# Substitutions in a minibinder against hexitol phosphatase HxpB

The target was hexitol phosphatase HxpB from a Bacteroidota bacterium.

Target sequence: MLALIKAVIFDMDGVIIDSEPLWERAMVKGFKQFGMPVSAEDCRLTMGRRINEVVDMWVKHHNVTKFTSAEIELAIMDNLIEFIDTEGKAIEGVLDLFEFCKEKDLKIGLATSSSERLMNTVLHKLHLKNDFDSTVSAEHLKYGKPHPEVFLVCAANIGVLPEECMVIEDSVNGAIAAKAARMQLTVVPDPGTKNPEKFVIADHTLPNMAAVLTLFKSLLR

Starting binder sequence: MKEEEIKKVLKEIDIQILDVKQELDQLRVILDAFPPEVRKFYIEDFEEAVKKLEELIEKLRELIK

Predicted structure:
């Protein structure tokens, strides 16, 4: 039943780390490094999309032939790593939630669409490297969110059944992935979500991590 | 003027194509894993994304007439 939760699986961006403003700055800087007139407003219009698709689109839009999309993506990633190393900060309340999960002897997973390089940078910056029973990046998986593979791999690595997992997510793609994995789902919506009615699939939709902690205290005695 | 308006519409089209792709990715998973009443929200969002793209293309055609 609901009292059978044995693992909590966290998404990374927008759940553990407040990375969206850093993504925007990293993209603006990266496009500028290649002489591309992609503004902060342009970057905000494409927020939440796969970086390779965004870069490919802008390369095509501006008829860039001198540089590859891969070169531009690498520069954006380098900028983002630098910004996380210097300015990265945990989402308010998430560290308290981590401590509660540890106090309850829950298994703790991380499942992210971000690269292993970015994931490792975030975990280093936030001093969380040793706090996860499993960390999974979709970078080398066949599928990314909204496909459930990243969550299923994480649960398998931990040694728990999908129905024993509670996922914490902020995105529609992540929410779909979690429910498709047949896991329980708590969503703290990204404020920029276009179609928040799609979160109807979540078991819980809550405004912040403090509310998640309150819920977990109720559910996980 | 018109040239600037054309460039703006082309940018909007390129961005809308990304939205259509995202809606399709979501729909592919939803059709396999969720009941019909949930599917409706995702089908409607995909249809709206396509409709918006059609409108942008028509706007472009009027500008280059």

All structures and binding effects here were predicted, not measured, and may be mistaken.

## Mutant 1

The starting binder, serving as the reference, received leucine 10 to tryptophan and aspartate 19 to serine. Leu10 had grazed target His61, and Asp19 had formed salt bridges with target Arg49 and Lys194.

The predicted effect was neutral, so the reference stayed. Trp10 still only grazed His61, while Ser19 hydrogen-bonded to Arg49. Elsewhere, binder Asp45 gained a hydrogen bond to target Asn195, and binder Leu18 lost contact with target Glu53. The salt bridges at position 19 may have been dispensable, or their loss offset.

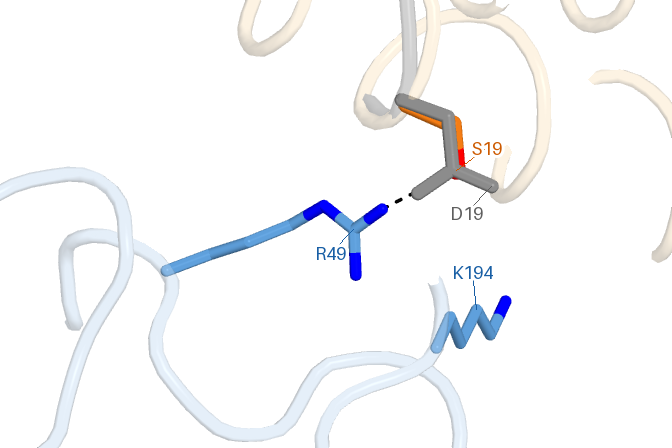
Aspartate 19 to serine beside target Arg49 and Lys194, with the old side chain in gray, the new one in orange and target residues in blue. These views use one predicted model apiece and draw its polar contacts as dashes; the text goes by what most predictions agree on, which may be fewer bonds.

## Mutant 2

Lysine 7 to phenylalanine was paired with aspartate 32 to glutamine. Lys7 had only brushed target His61, and Asp32 had no consistent partner.

The calculation favored this mutant, which became the reference. Phe7 lay against target His61 and His62, while Gln32 stayed out of contact. A flat aromatic ring suits histidine rings and probably supplied the gain, though the substitutions were not separated.

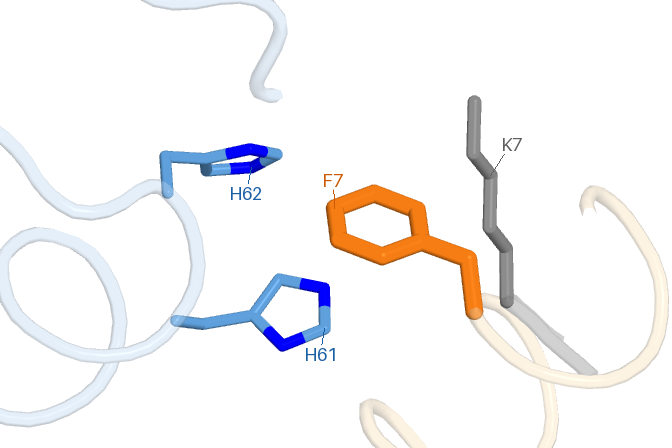
Lysine 7 to phenylalanine, with target His61 and His62.

## Mutant 3

The substitutions were aspartate 14 to leucine and aspartate 45 to phenylalanine. Asp14 had touched target Met57 and hydrogen-bonded to target His61. Asp45, on the binder's second helix, had formed a salt bridge with target Lys198 but sat near the like charge of target Glu197.

The predicted effect was strongly negative, and the reference was kept. No reliable binding arrangement emerged, so new contacts could not be read. Both substitutions exchanged a charge for a hydrophobic group, and either could have been responsible.

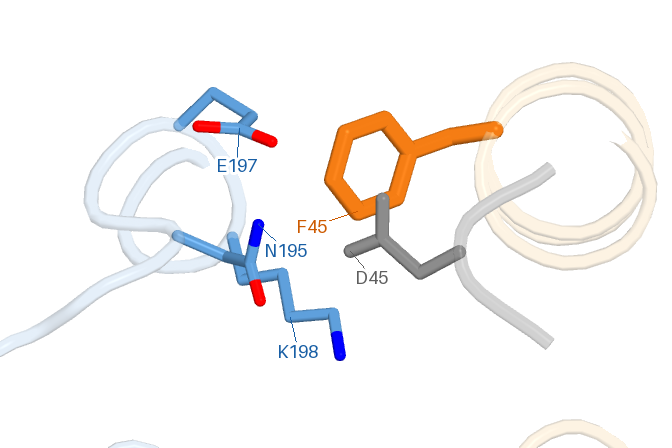
Aspartate 45 to phenylalanine, overlaid on the earlier design's pose, with target Asn195, Glu197 and Lys198.

## Mutant 4

Aspartate 14 to leucine was next combined with phenylalanine 41 to leucine. Asp14 had contacted target Met57 and His61, and Phe41 had rested against target Val200.

The pair was strongly disfavored by the calculation and was dropped. Again the binder could not be placed with confidence. Suspicion fell on Leu14, which was shared with mutant 3 and cannot hydrogen-bond through its side chain.

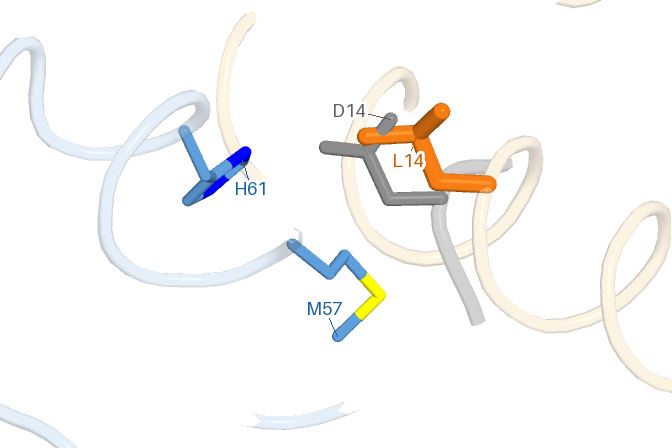
Aspartate 14 to leucine, with target Met57 and His61.

## Mutant 5

This mutant carried phenylalanine 7 to leucine and isoleucine 15 to valine, both on the first helix. Phe7 had met target His61 and His62, and Ile15 had nestled against target Leu45 and Trp58.

A large negative effect was predicted, leaving the reference in place. The modelled complex was too uncertain to give contacts. Shrinking both side chains together may have weakened this end of the interface, but their shares were unknown.

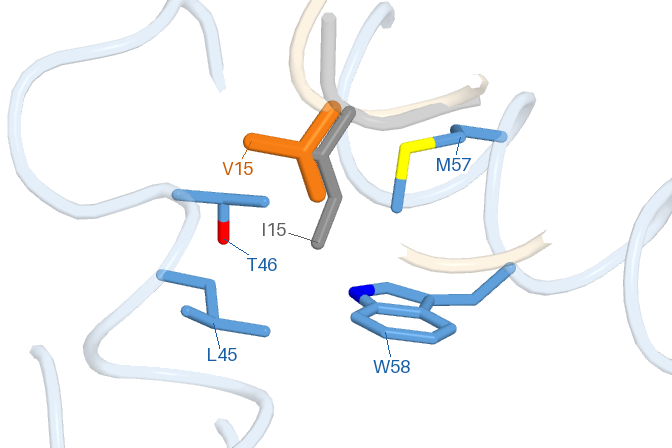
Isoleucine 15 to valine, with target Leu45, Thr46, Met57 and Trp58.

## Mutant 6

Phenylalanine 7 to tyrosine came with lysine 11 to tyrosine. Phe7 had touched target His61 and His62. Lys11 had lain along target Trp58 and His61 and formed a salt bridge with target Asp42.

The calculation disfavored the mutant, and it was set aside. Tyr7 touched His61 and hydrogen-bonded to its backbone and to His62. Tyr11 kept the lysine's neighbors but reached Asp42 with a neutral hydrogen bond. The new bonds may not have repaid the lost charge pair, or the hydroxyl at position 7 may have fitted poorly.

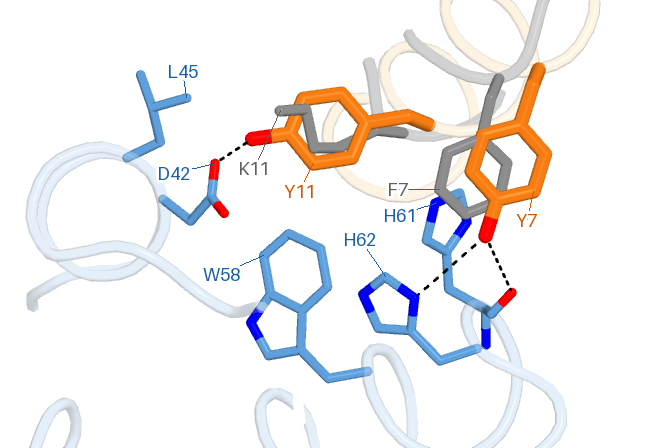
Lysine 11 to tyrosine and phenylalanine 7 to tyrosine, with target Asp42, Leu45, Trp58, His61 and His62.

## Mutant 7

Phenylalanine 7 to lysine was tested with aspartate 14 to glutamate. Phe7 had contacted target His61 and His62, while Asp14 had touched target Met57 and hydrogen-bonded to His61.

The predicted effect was negative, so the reference held. Lys7 merely brushed His61, whereas Glu14 kept the aspartate's interactions. Among other shifts, binder Lys11 lost contact with His61 and binder Ile15 with target Trp58. Removing the ring was the likelier cause, consistent with mutant 2.

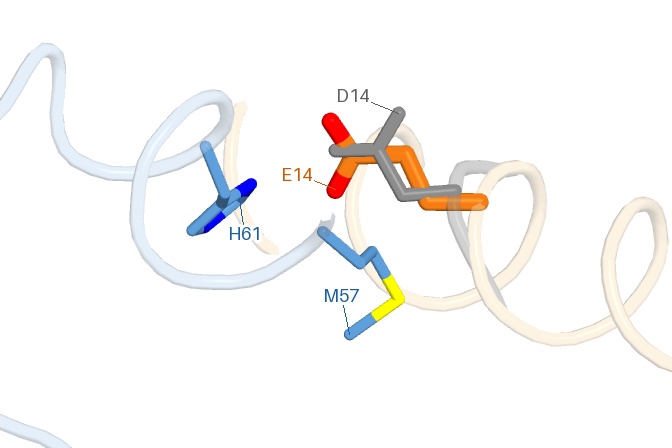
Aspartate 14 to glutamate, with target Met57 and His61.

## Mutant 8

The second helix received phenylalanine 41 to leucine and glutamate 44 to lysine. Phe41 had leaned on target Val200, and Glu44 had no lasting contact.

The predicted effect was strongly positive, and this mutant became the reference. Leu41 touched target Glu197 instead of Val200, and Lys44 remained unpartnered. Binder Phe34 gained target Ile176, while binder Asp25 and Ala33 lost target Pro146 and Ala180, respectively. These contacts did not explain so large a gain. A smaller residue may have let the helix settle, or the charge reversal may have eased repulsion near Glu197.

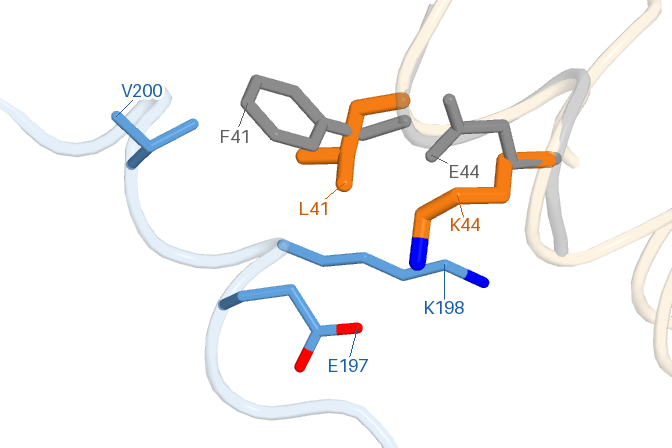
Phenylalanine 41 to leucine and glutamate 44 to lysine, with target Glu197, Lys198 and Val200.

## Mutant 9

Glutamine 22 to glutamate was joined by aspartate 45 to phenylalanine. Gln22 had touched target Arg49. Asp45 still paired with target Lys198, close to the negative charge of target Glu197.

Favored by the calculation, this mutant replaced the reference. Glu22 formed a salt bridge with Arg49, and Phe45 lay across target Asn195, Glu197 and Lys198, while binder Leu41 lost its Glu197 contact. The ring probably relieved repulsion and covered the nonpolar stems of those side chains, though the new salt bridge could equally have supplied the gain.

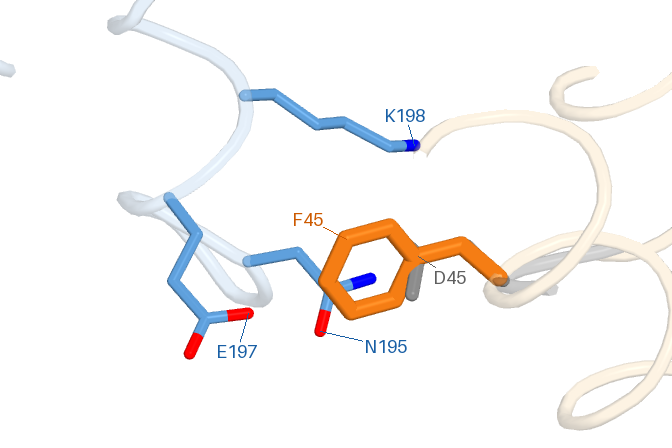
Aspartate 45 to phenylalanine, with target Asn195, Glu197 and Lys198.

## Mutant 10

The substitutions were leucine 24 to glycine and glutamate 37 to glutamine. Neither original residue had touched the target consistently.

The calculation showed no clear preference, and the reference was retained. The new residues also stayed clear of the target, which probably accounted for the result. Glycine tends to destabilize helices, but no such cost was evident here.

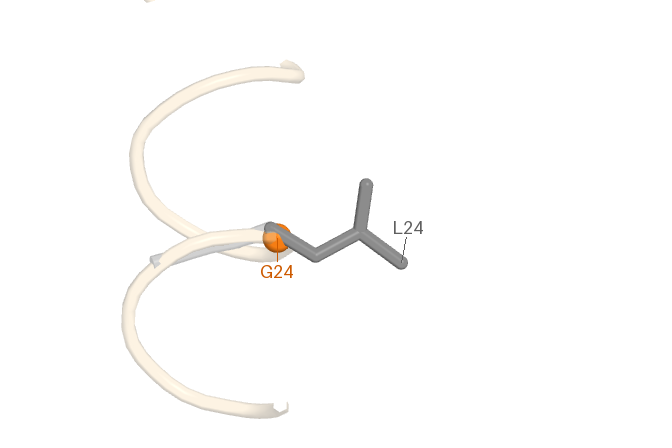
Leucine 24 to glycine, with no target residue near enough to be drawn.

## Mutant 11

Isoleucine 15 to valine was paired with aspartate 19 to glutamate. Ile15 now contacted target Leu45, Met57 and Trp58, and Asp19 bridged target Arg49 and Lys194.

With a neutral predicted effect, neither substitution was carried forward. Val15 kept Leu45 and Met57 but lost Trp58. Glu19 preserved the salt bridges and also lay against Lys194, and binder Ala33 regained target Ala180. Valine seemed tolerable here, pointing toward Leu7 or the combination as the trouble in mutant 5, although the reference had since changed.

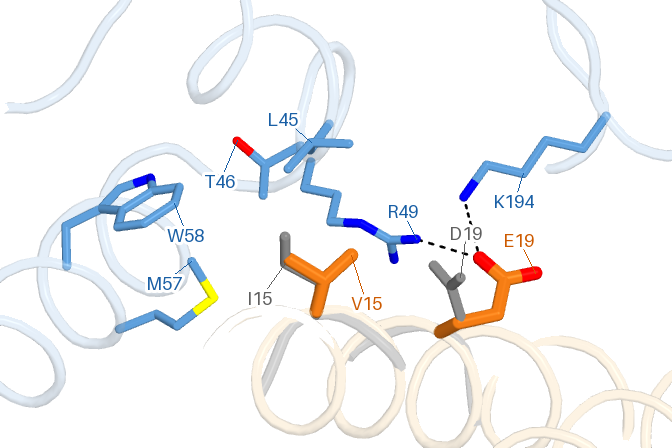
Isoleucine 15 to valine and aspartate 19 to glutamate, with target Leu45, Thr46, Arg49, Met57, Trp58 and Lys194.

## Mutant 12

This mutant combined aspartate 14 to leucine with phenylalanine 34 to methionine. Asp14 now touched only target Met57. Phe34, in the loop between the binder's helices, had contacted target Ile176, Lys179, Ala180 and Ile201.

The calculation strongly disfavored it, and the reference stood. No dependable complex was obtained. Leu14 was again suspect, but this reference lacked the hydrogen bond from Asp14 to target His61, so losing that bond could not be the whole explanation.

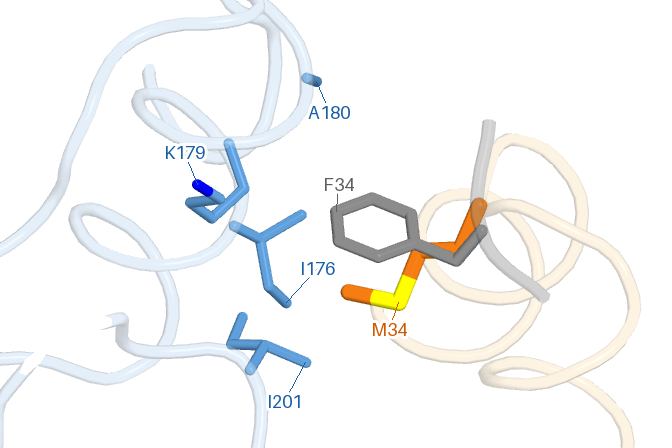
Phenylalanine 34 to methionine, overlaid on the earlier design's pose, with target Ile176, Lys179, Ala180 and Ile201.

## Mutant 13

Glutamate 23 to isoleucine accompanied phenylalanine 45 to methionine. Glu23 had formed a salt bridge with target Lys198, and Phe45 had covered target Asn195, Glu197 and Lys198.

A negative effect was predicted, and both were discarded. Ile23 hardly reached Lys198, while Met45 kept Glu197 and Lys198 but lost Asn195. Removing the lysine's charged partner, narrowing the side chain at position 45, or both probably caused the decline.

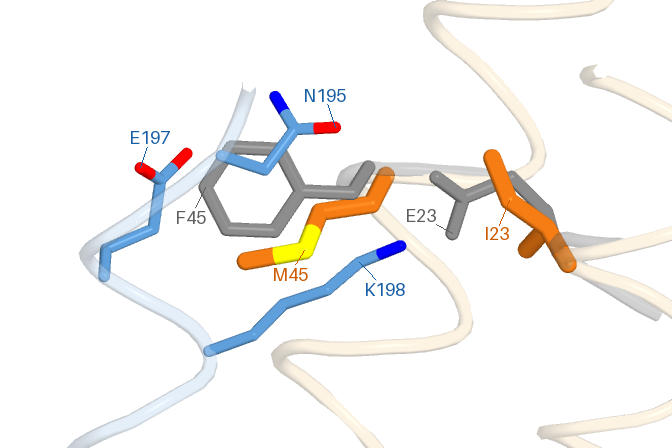
Phenylalanine 45 to methionine and glutamate 23 to isoleucine, with target Asn195, Glu197 and Lys198.

## Mutant 14

Aspartate 14 to leucine was combined with isoleucine 15 to valine. Both original residues had touched target Met57, and Ile15 had also reached target Leu45 and Trp58.

The predicted effect was strongly negative, so the reference remained. The binder's placement was unresolved. Because Val15 had been tolerated on this same reference in mutant 11, Leu14 was the probable cause.

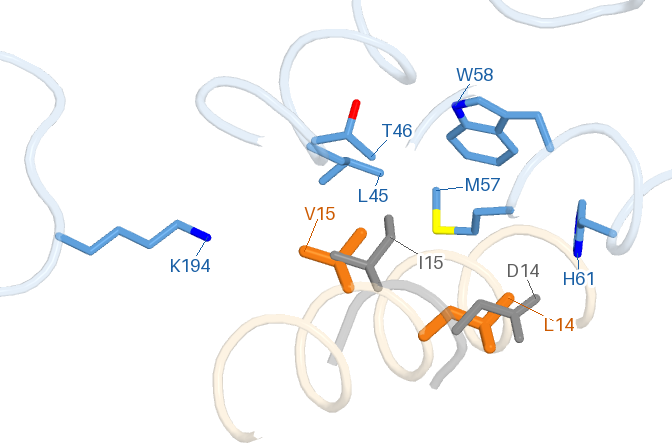
Isoleucine 15 to valine and aspartate 14 to leucine, with target Leu45, Thr46, Met57, Trp58, His61 and Lys194.

## Mutant 15

Here aspartate 14 to leucine came with aspartate 19 to glutamate. Asp14 had adjoined target Met57, and Asp19 had paired with target Arg49 and Lys194.

This combination was heavily disfavored by the calculation and was not kept. It yielded no trustworthy contacts. Glu19 had also been tolerated in mutant 11, again implicating Leu14, for reasons the contacts left unclear.

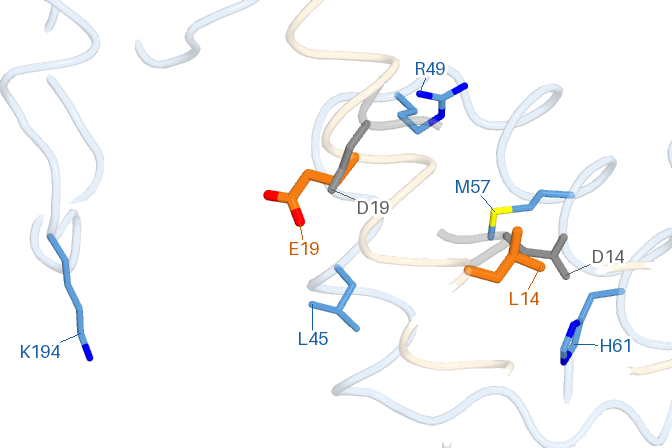
Aspartate 19 to glutamate and aspartate 14 to leucine, with target Leu45, Arg49, Met57, His61 and Lys194.

## Mutant 16

Leucine 10 to lysine was tested with aspartate 19 to glutamate. Leu10 had skimmed target His61, and Asp19 had formed salt bridges with target Arg49 and Lys194.

The mutant was neither favored nor disfavored, and the reference continued. Lys10 likewise skimmed His61. Glu19 kept the Arg49 salt bridge but only rested against Lys194. As in mutant 1, position 10 seemed peripheral and charge pairing with Lys194 optional.

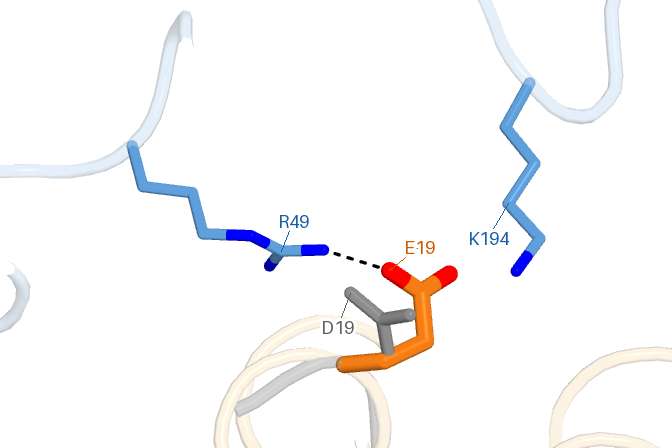
Aspartate 19 to glutamate, with target Arg49 and Lys194.

## Mutant 17

Aspartate 19 to glutamate was paired with phenylalanine 34 to methionine. Asp19 had bridged target Arg49 and Lys194, and Phe34 had sat among target Ile176, Lys179, Ala180 and Ile201.

The predicted effect was neutral, leaving the reference unchanged. Glu19 kept the salt bridges. Met34 retained Lys179 and Ile201, and binder Ala33 took over the Ala180 contact. A flexible hydrophobic side chain apparently sufficed, further implicating Leu14 in mutant 12.

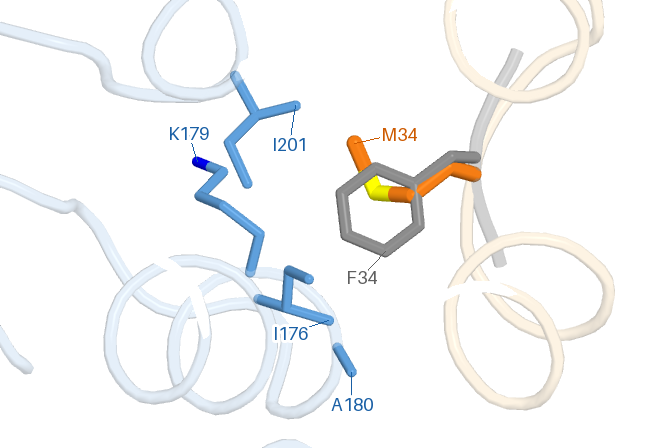
Phenylalanine 34 to methionine, with target Ile176, Lys179, Ala180 and Ile201.

## The final design

Mutant 9 was the best design overall, strongly favored over the start and with a confidently predicted interface. It carried Phe7 and Gln32 from mutant 2, Leu41 and Lys44 from mutant 8, and its own Glu22 and Phe45.

Final binder sequence: MKEEEIFKVLKEIDIQILDVKEELDQLRVILQAFPPEVRKLYIKFFEEAVKKLEELIEKLRELIK

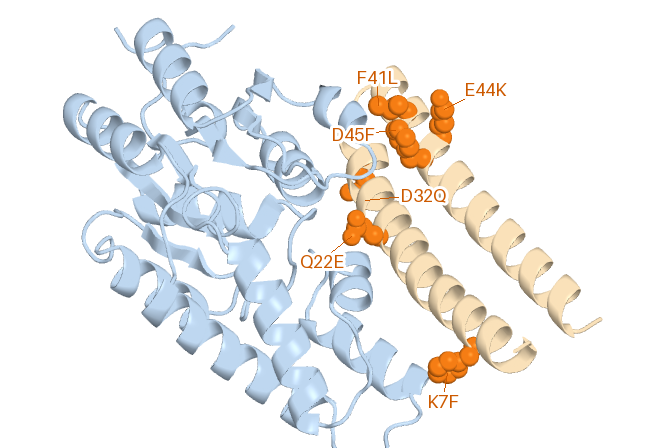
The final complex, with the target in pale blue, the binder in pale orange and side chains that differ from the start as orange spheres.

## What the predictions favored

Along the binder's first helix, the predictions favored Phe7 against target His61 and His62, and Lys11 paired with target Asp42. Hydrophobic residues at binder positions 15 and 18 met the target patch around Leu45, Met57 and Trp58. Acidic residues at binder positions 19 and 22 faced target Arg49, and binder Glu23 faced target Lys198. Position 19 also accepted serine.

Further along, binder Val29, Ile30, Phe34, Val38 and Tyr42 covered the target surface around Ile176 and Ile201, and binder Gln26 hydrogen-bonded to target Asn173 and Lys198. Of these, only position 34 was varied, and it tolerated methionine. On the second helix, the favored designs had Leu41 with Lys44, then added Phe45 over target Asn195, Glu197 and Lys198. All substitutions were made in pairs, so individual credit remained an inference.

The clearest thing to avoid was leucine at binder position 14: every mutant carrying it was strongly disfavored, making aspartate the safest choice. The predictions also went against pairs that replaced binder Phe7, or removed Glu23 and Phe45 together. Changes at peripheral binder positions 10, 24 and 37 brought no predicted benefit.